# Design review: a minibinder against a ChrR-like cupin

The target was a ChrR-like cupin domain-containing protein from Bacillaceae.

Target sequence: MSEKAVQQRESRYVPASKEWKPLPFEGVFLKTLYRFEEGGSTVLIKMEPNSSFPLHTHPADEEVYVIEGEVRVGKYQLSQGDYLFTPQETIHAPFTREGCILFARSSKALEFLKKEKNTRGEKQ

Starting binder sequence: NKYMTPVEAMEEVAKNFTAKKMYNLIIDAAEKSKNPKELLENVKKLKKEVLAKAPEDDKEEVTMVFSYVLYRIRVYKDEQEALQ

A model of the two together, with the target as the first chain:
Amino acid sequence: MSEKAVQQRESRYVPASKEWKPLPFEGVFLKTLYRFEEGGSTVLIKMEPNSSFPLHTHPADEEVYVIEGEVRVGKYQLSQGDYLFTPQETIHAPFTREGCILFARSSKALEFLKKEKNTRGEKQ
Amino acid sequence: NKYMTPVEAMEEVAKNFTAKKMYNLIIDAAEKSKNPKELLENVKKLKKEVLAKAPEDDKEEVTMVFSYVLYRIRVYKDEQEALQ
């Protein structure tokens, strides 16, 4: 009934001292701030110099804010203080030359994609 | 484009893992797998077991690790089947 549809939620506090967790690809670390019931999250992402996040898409919209450093996301070069809204189903593989710390939010979990999918030939 | 055992495939997937416990769990599942289909099934079961025991603070990391591994297994499976 309606009680299941109306949930009492509490604030989520995460101290700055929370430990970074390494992801399964080199140079990328995760600090989870909040998990959504839909499976996504709000996270901090730390990327070491010259690292990439593997090719992926988000089934929901994504917001990114650059806390430190710089990152290339598709055609956009983001630096400290920049914000990028990425519509759902956009495909990207963020790369940083100098390293970065990002704040990122999406309400649904990302999906990793194959690096090359074009079978008609190797496009530019 | 070559035949690979489940262990060989998962060693390639996990070669850059920094989390030794997760690496060992993935390789152990691969050692128990006779073919790509079994590997996919075994790692799906492993994901459920690990998530059930993981602290809430670790669940997003665990989810992302397994999403990545399962994606790589599906690629491996498709490639092996194309060789038959």
């Amino acid at each position: 009934m309606s009680e299941k549809a109306v949930q009492q939620r509490e604030s989520r506090y995460v101290p700055a001292s929370k430990e970074w967790k390494p992801l399964p690809f080199e140079g990328v670390f995760l600090k989870t701030l909040y998990r959504f019931e839909e499976g996504g999250s709000t996270v901090l992402i730390k990327m070491e110099p010259n690292s990439s996040f593997p090719l992926h898409t988000h089934p929901a919209d994504e917001e990114v804010y650059v806390i430190e450093g710089e990152v290339r996301v598709g055609k956009y070069q983001l630096s400290q203080g920049d914000y990028l809204f990425t519509p759902q189903e956009t495909i990207h593989a963020p790369f940083t030359r100098e390293g970065c710390i990002l704040f990122a939010r999406s309400s649904k979990a990302l999906e990793f994609l194959k690096k090359e999918k074009n079978t008609r030939g190797e496009k530019q | 484009n070559k035949y690979m055992t489940p262990v060989e495939a998962m060693e390639e997937v996990a070669k850059n893992f920094t989390a030794k416990k997760m690496y060992n769990l993935i390789i152990d599942a691969a050692e128990k797998s006779k073919n790509p289909k079994e590997l996919l099934e075994n790692v799906k079961k492993l994901k459920k077991e690990v998530l059930a025991k993981a602290p809430e603070d670790d669940k997003e990391e665990v989810t992302m690790v397994f999403s990545y591994v399962l994606y790589r297994i599906r690629v491996y499976k498709d490639e092996q089947e194309a060789l038959q």

All structures and binding outcomes described here were computed rather than measured.

## The middle of helix 4

Trial 1 changed the starting binder from E to S at position 61, in helix 4, and came out behind in the prediction. E61 had rested against target K21, whereas the variant could not be placed reliably on the target. Serine may have been too short to preserve that contact.

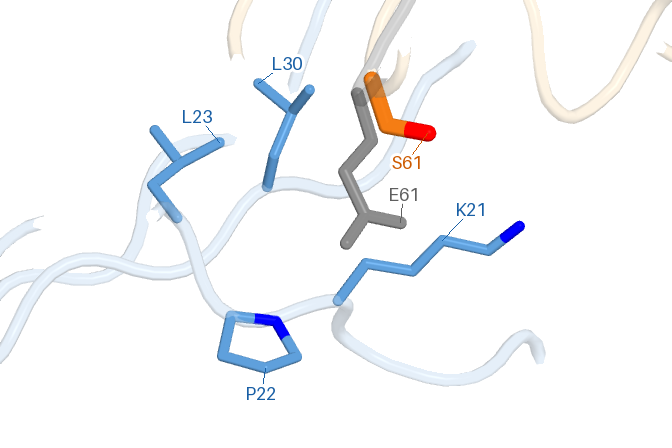
E to S at position 61 near target K21 and L30, with the old side chain gray, the new one orange and target residues blue. Dashes in these pictures mark polar contacts in a single prediction; some don't hold up in repeat predictions, and the text doesn't count them.

Trial 2, E to D at position 61, was also expected to hurt binding, and its placement was uncertain. Aspartate kept the negative charge on a shorter side chain, which suggested that charge alone was not enough beside target K21.

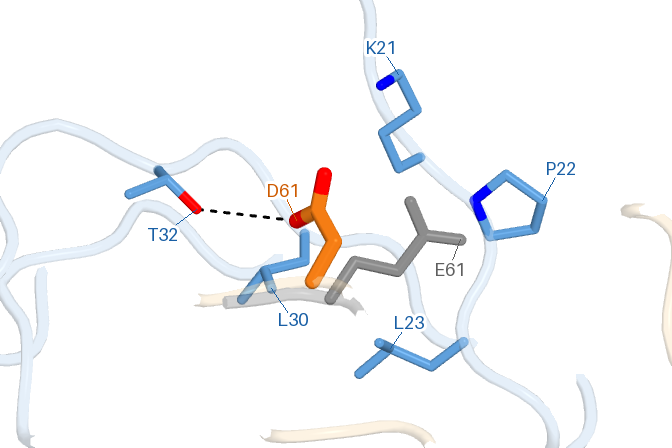
E to D at position 61, beside target K21, P22, L23 and L30.

In trial 3, M to A at position 64 was predicted to destabilize the complex. The methionine had nestled among target L23, F53, L110 and F112. No dependable binding mode emerged with alanine, whose methyl group probably left this hydrophobic patch underfilled.

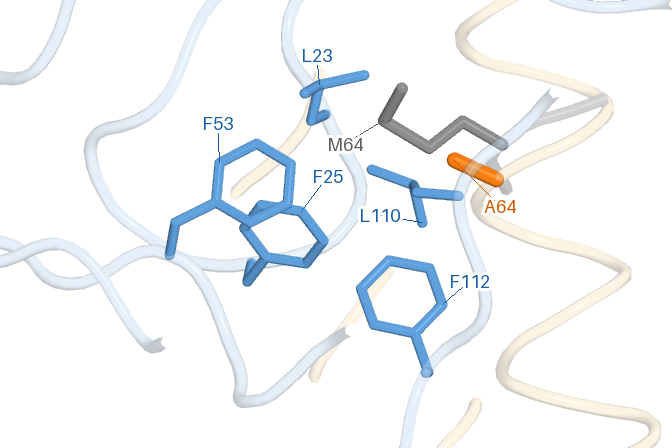
M to A at position 64, overlaid on the earlier design's pose among target L23, F53, L110 and F112.

## Along helix 4, opposite the basic residues

Trial 4 introduced V to K at position 75 and fell behind the starting design in the prediction. The valine, late in helix 4, had touched target K114. Repulsion between lysines was a plausible cause, although the variant's geometry was too uncertain to confirm it.

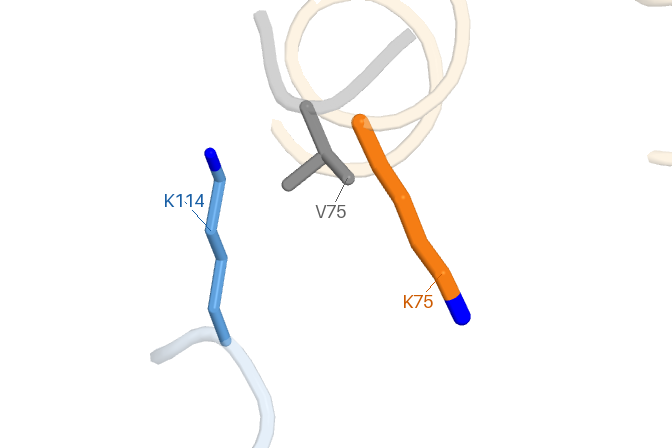
V to K at position 75, opposite target K114.

D to R at position 57, in trial 5, was expected to hurt. Near the start of the helix, D57 had formed salt bridges with target R12 and K18. Arginine presumably turned that attraction into repulsion, and the variant had no convincing docked arrangement.

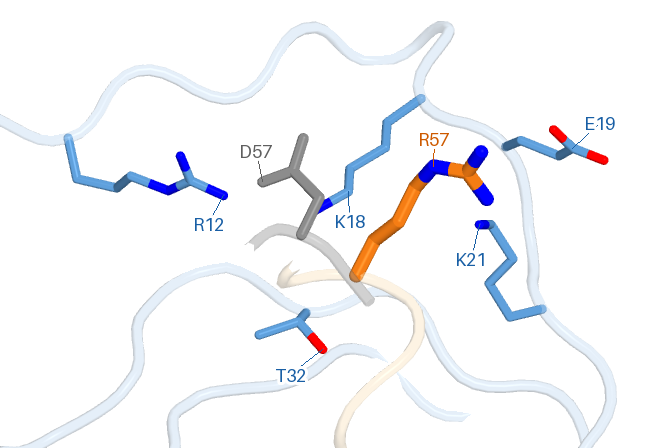
D to R at position 57, superimposed on the earlier design's pose near target R12, K18 and K21.

Trial 6 tested D to Y at position 58, which was predicted to destabilize the complex. The aspartate had paired with target K21. The tyrosine's contacts could not be assigned, but a neutral ring could not have supplied that salt bridge, a likely reason for the loss.

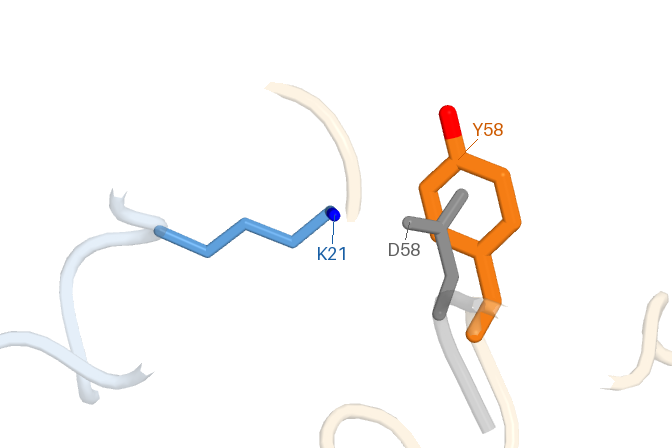
D to Y at position 58, next to target K21.

With Y to E at position 71, trial 7 came out behind in the prediction. The tyrosine had lain against target F112, L113 and K114, while the variant gave no trustworthy arrangement. A carboxylate probably suited this largely nonpolar surface poorly, despite the nearby lysine.

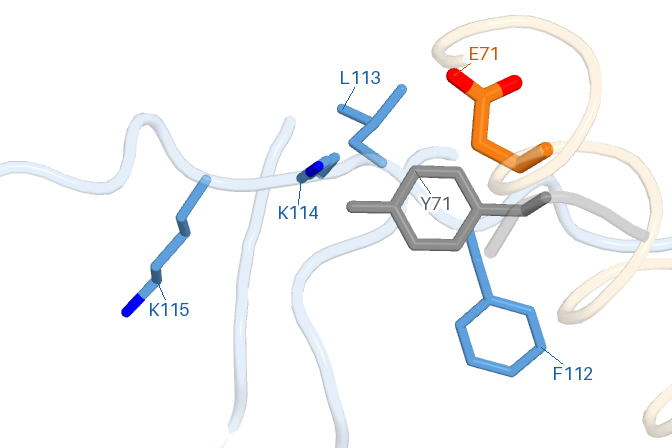
Y to E at position 71, facing target F112, L113 and K114.

Trial 8, E to K at position 60, was expected to hurt, leaving the starting design as the current lead. E60 had touched target L30 and T32, formed a salt bridge with R35 and hydrogen-bonded to S41. The variant's position was unresolved, perhaps because lysine brought a positive charge too close to target R35.

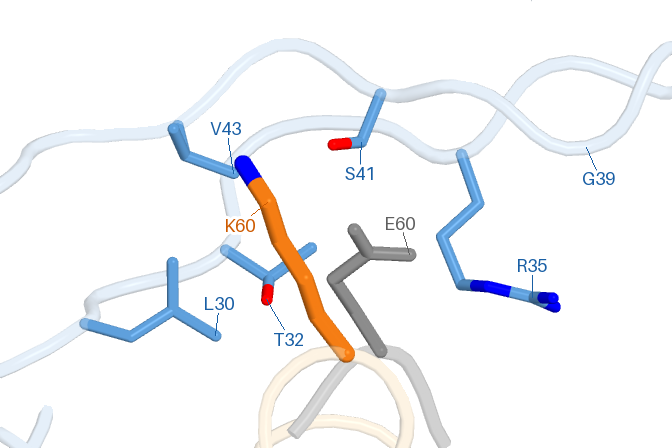
E to K at position 60, laid onto the earlier design's pose beside target L30, T32, R35 and S41.

In trial 9, Y to M at position 71 came out far ahead in the prediction and became the current lead. Methionine met the same target residues as tyrosine: F112, L113 and K114. Meanwhile, binder M64 gained contact with target L30 and lost it with F53 and F112. A slimmer, flexible, nonpolar side chain may have let the helix seat more comfortably.

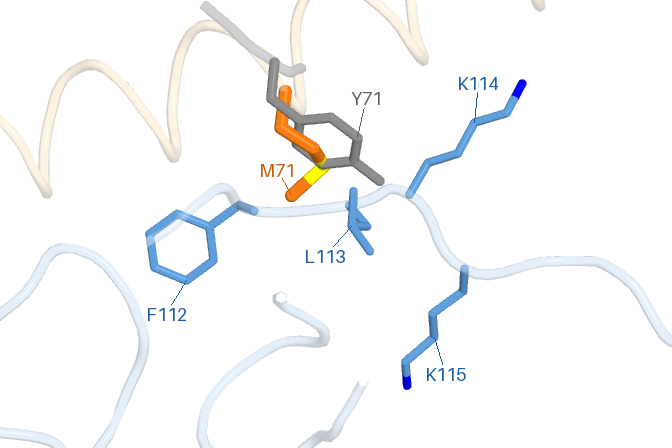
Y to M at position 71, alongside target F112, L113 and K114.

Trial 10 followed with M to I at position 71, which was predicted to destabilize the complex greatly, so methionine stayed. Isoleucine still touched target F112, L113 and K114, and binder T18 picked up target P22. These contacts did not explain the drop, though a stiffer, β-branched side chain might have fitted less closely.

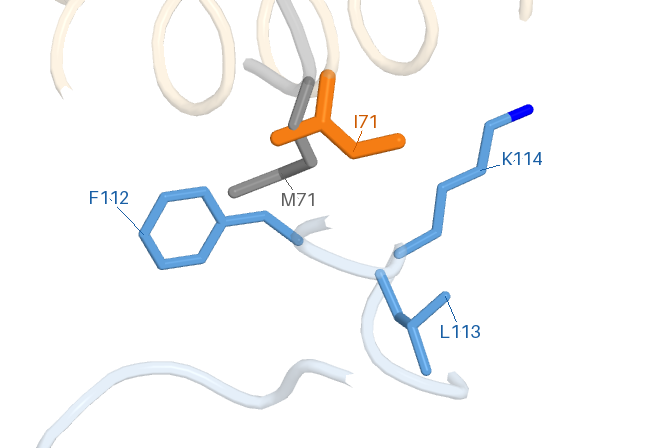
M to I at position 71, against target F112, L113 and K114.

## The early turns of helix 4 and the hydrophobic patch

Trial 11 made the replacement E to Y at position 56. It was predicted to stabilize the complex and joined M71 in the current lead. The glutamate's salt bridge with target R35 gave way to tyrosine packing against R12 and R35, with a hydrogen bond to the R35 backbone. Aromatic rings often lie favorably against arginines, which may have outweighed the lost charge pair.

Elsewhere, binder T18 gained contact with target P22, the backbone of binder D57 hydrogen-bonded to target K21, and binder T63 hydrogen-bonded to target R35. Binder E60 lost touch with target T32.

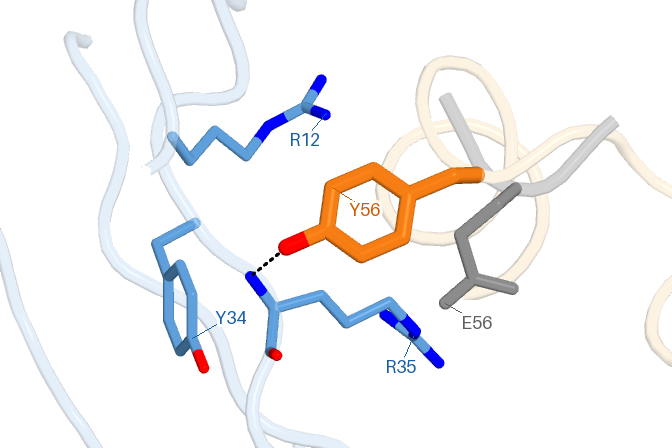
E to Y at position 56, near target R12, Y34 and R35.

M to Q at position 64 put trial 12 far behind the current lead in the prediction. In that lead, M64 had leaned on target L23 and F53; with glutamine, no reliable complex was obtained. Because the two side chains are similar in size, this result and the alanine trial suggested a need for both bulk and nonpolar character.

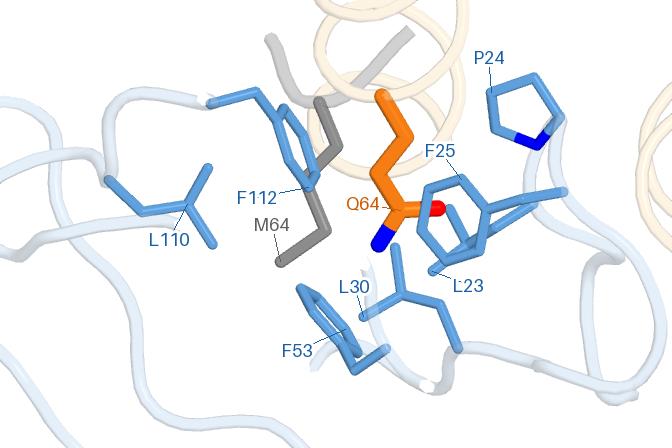
M to Q at position 64, overlaid on the earlier design's pose near target L23, F53, L110 and F112.

Trial 13, D to Q at position 57, was expected to hurt badly. D57 had held salt bridges to target R12 and K18, plus a backbone hydrogen bond to K21. The variant's binding mode was uncertain, but the result implied that simply removing the negative charge was costly, even without reversing it.

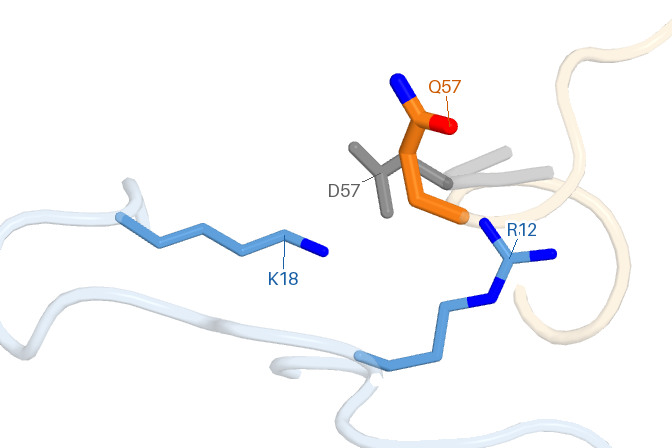
D to Q at position 57, with target R12 and K18.

In trial 14, E to W at position 61 was predicted to stabilize the complex greatly, and it was carried forward with Y56 and M71. In the preceding lead, E61 had both packed against target K21 and formed a salt bridge with it. Tryptophan kept the packing, reached target L30 and hydrogen-bonded to the backbone of target P22. Its broad ring and NH donor apparently more than repaid the lost salt bridge.

The surrounding contacts shifted too. Binder N16, F17 and D57 gained packing against target E26, L23 and K18, respectively. Binder T18 parted from target P22 and binder E60 from target L30, while D57 lost its backbone hydrogen bond to target K21.

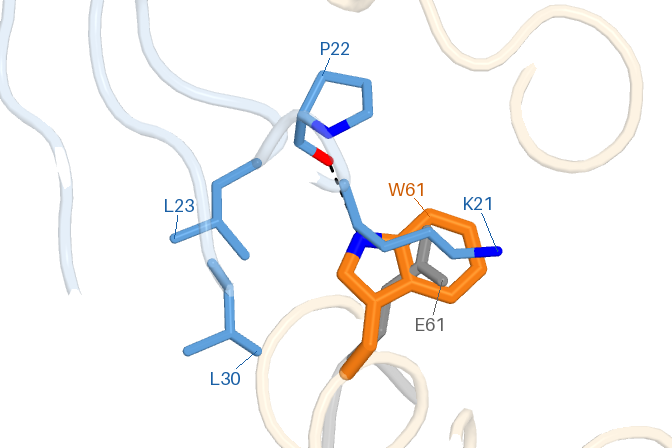
E to W at position 61, among target K21, P22, L23 and L30.

Trial 15 tried D to W at position 57 and came out behind the current lead in the prediction. The tryptophan lay against target R12, Y34 and R35, but the salt bridges to R12 and K18 were gone. Binder A19 and Y23 engaged the target loop around P22 and P24, while binder N16 and F17 lost their contacts with that loop. The added packing seemingly could not compensate for the missing acid.

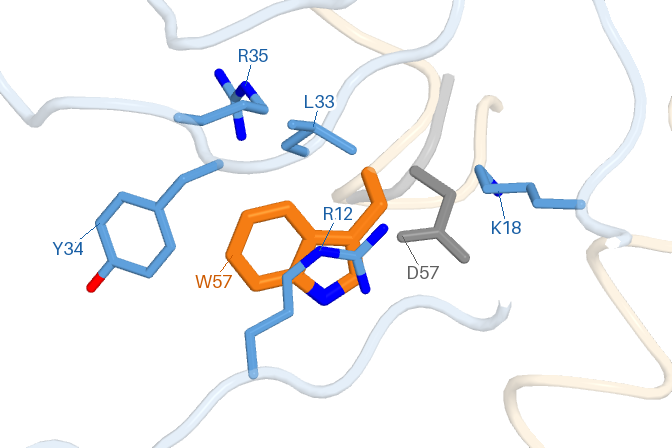
D to W at position 57, beside target R12, K18, Y34 and R35.

E to T at position 60, in trial 16, came out about level in the prediction, and the current lead kept its glutamate. Threonine preserved the packing and hydrogen bond with target S41, touched T32 and exchanged the R35 salt bridge for a hydrogen bond. Suitable hydrogen bonding therefore appeared sufficient here without a negative charge.

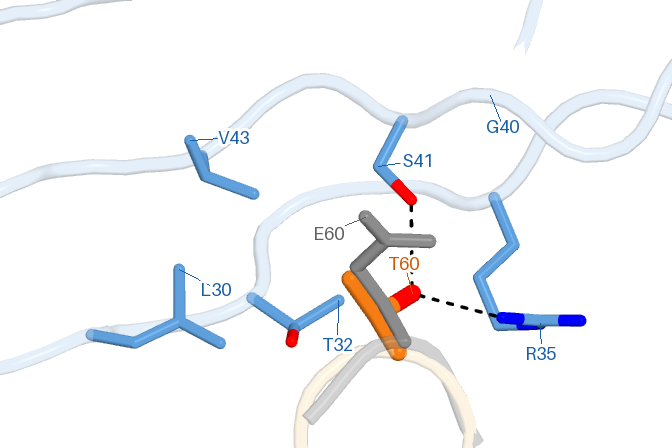
E to T at position 60, near target T32, R35 and S41.

Trial 17, W to R at position 61, was expected to hurt severely. The ring had covered target K21 and L30 and bonded to the P22 backbone, whereas the arginine variant could not be positioned with confidence. Although long, arginine lacked that nonpolar face and was probably repelled by target K21.

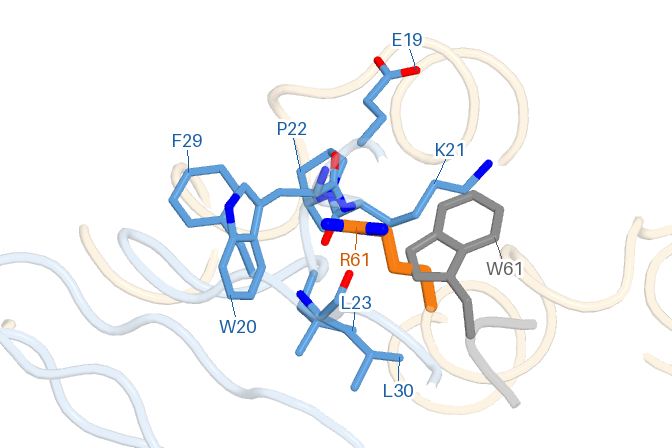
W to R at position 61, superimposed on the earlier design's pose near target K21, P22, L23 and L30.

## The interface as a whole

The best design overall was that of trial 14, combining E to Y at position 56, E to W at position 61 and Y to M at position 71. It came out far ahead of the start in the prediction, with a confidently modelled interface.

Final binder sequence: NKYMTPVEAMEEVAKNFTAKKMYNLIIDAAEKSKNPKELLENVKKLKKEVLAKAPYDDKEWVTMVFSYVLMRIRVYKDEQEALQ

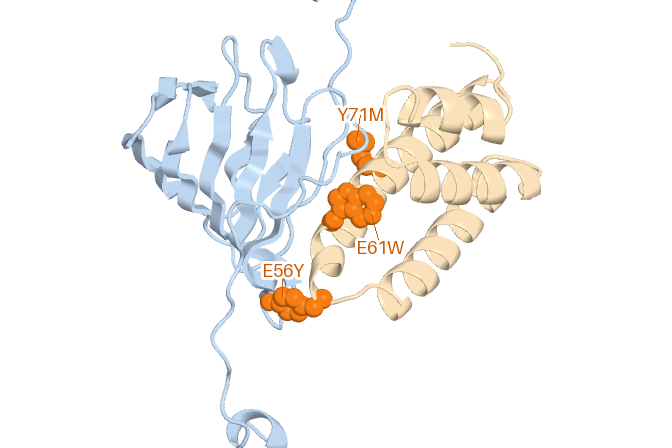
The whole final complex, with the target pale blue, the binder pale orange and side chains that differ from the start as orange spheres.

Helix 4 carried most of the modelled interface. Among its untested positions, V65 touched target P24, S67 touched target F112, and Y68 lay against target P24, F25, P54 and F112. Binder N1 and E79 made polar contacts with target K117.

Along the middle and later turns of the helix, the predictions favored nonpolar side chains of particular shapes: tryptophan at 61 against target K21 and L30, methionine at 64 in the hydrophobic patch, and methionine at 71 against target F112 and L113. In the early turns, they favored tyrosine at 56 against the target's arginines, aspartates at 57 and 58 for salt bridges, and a hydrogen-bonding glutamate or threonine at 60.

The predictions disfavored introducing positive charge at binder positions 57, 60, 61 or 75, each of which faced a target lysine or arginine. They also ran against removing the acid at 57 or 58, shortening the side chain at 61, making 64 small or polar, and placing glutamate or isoleucine at 71.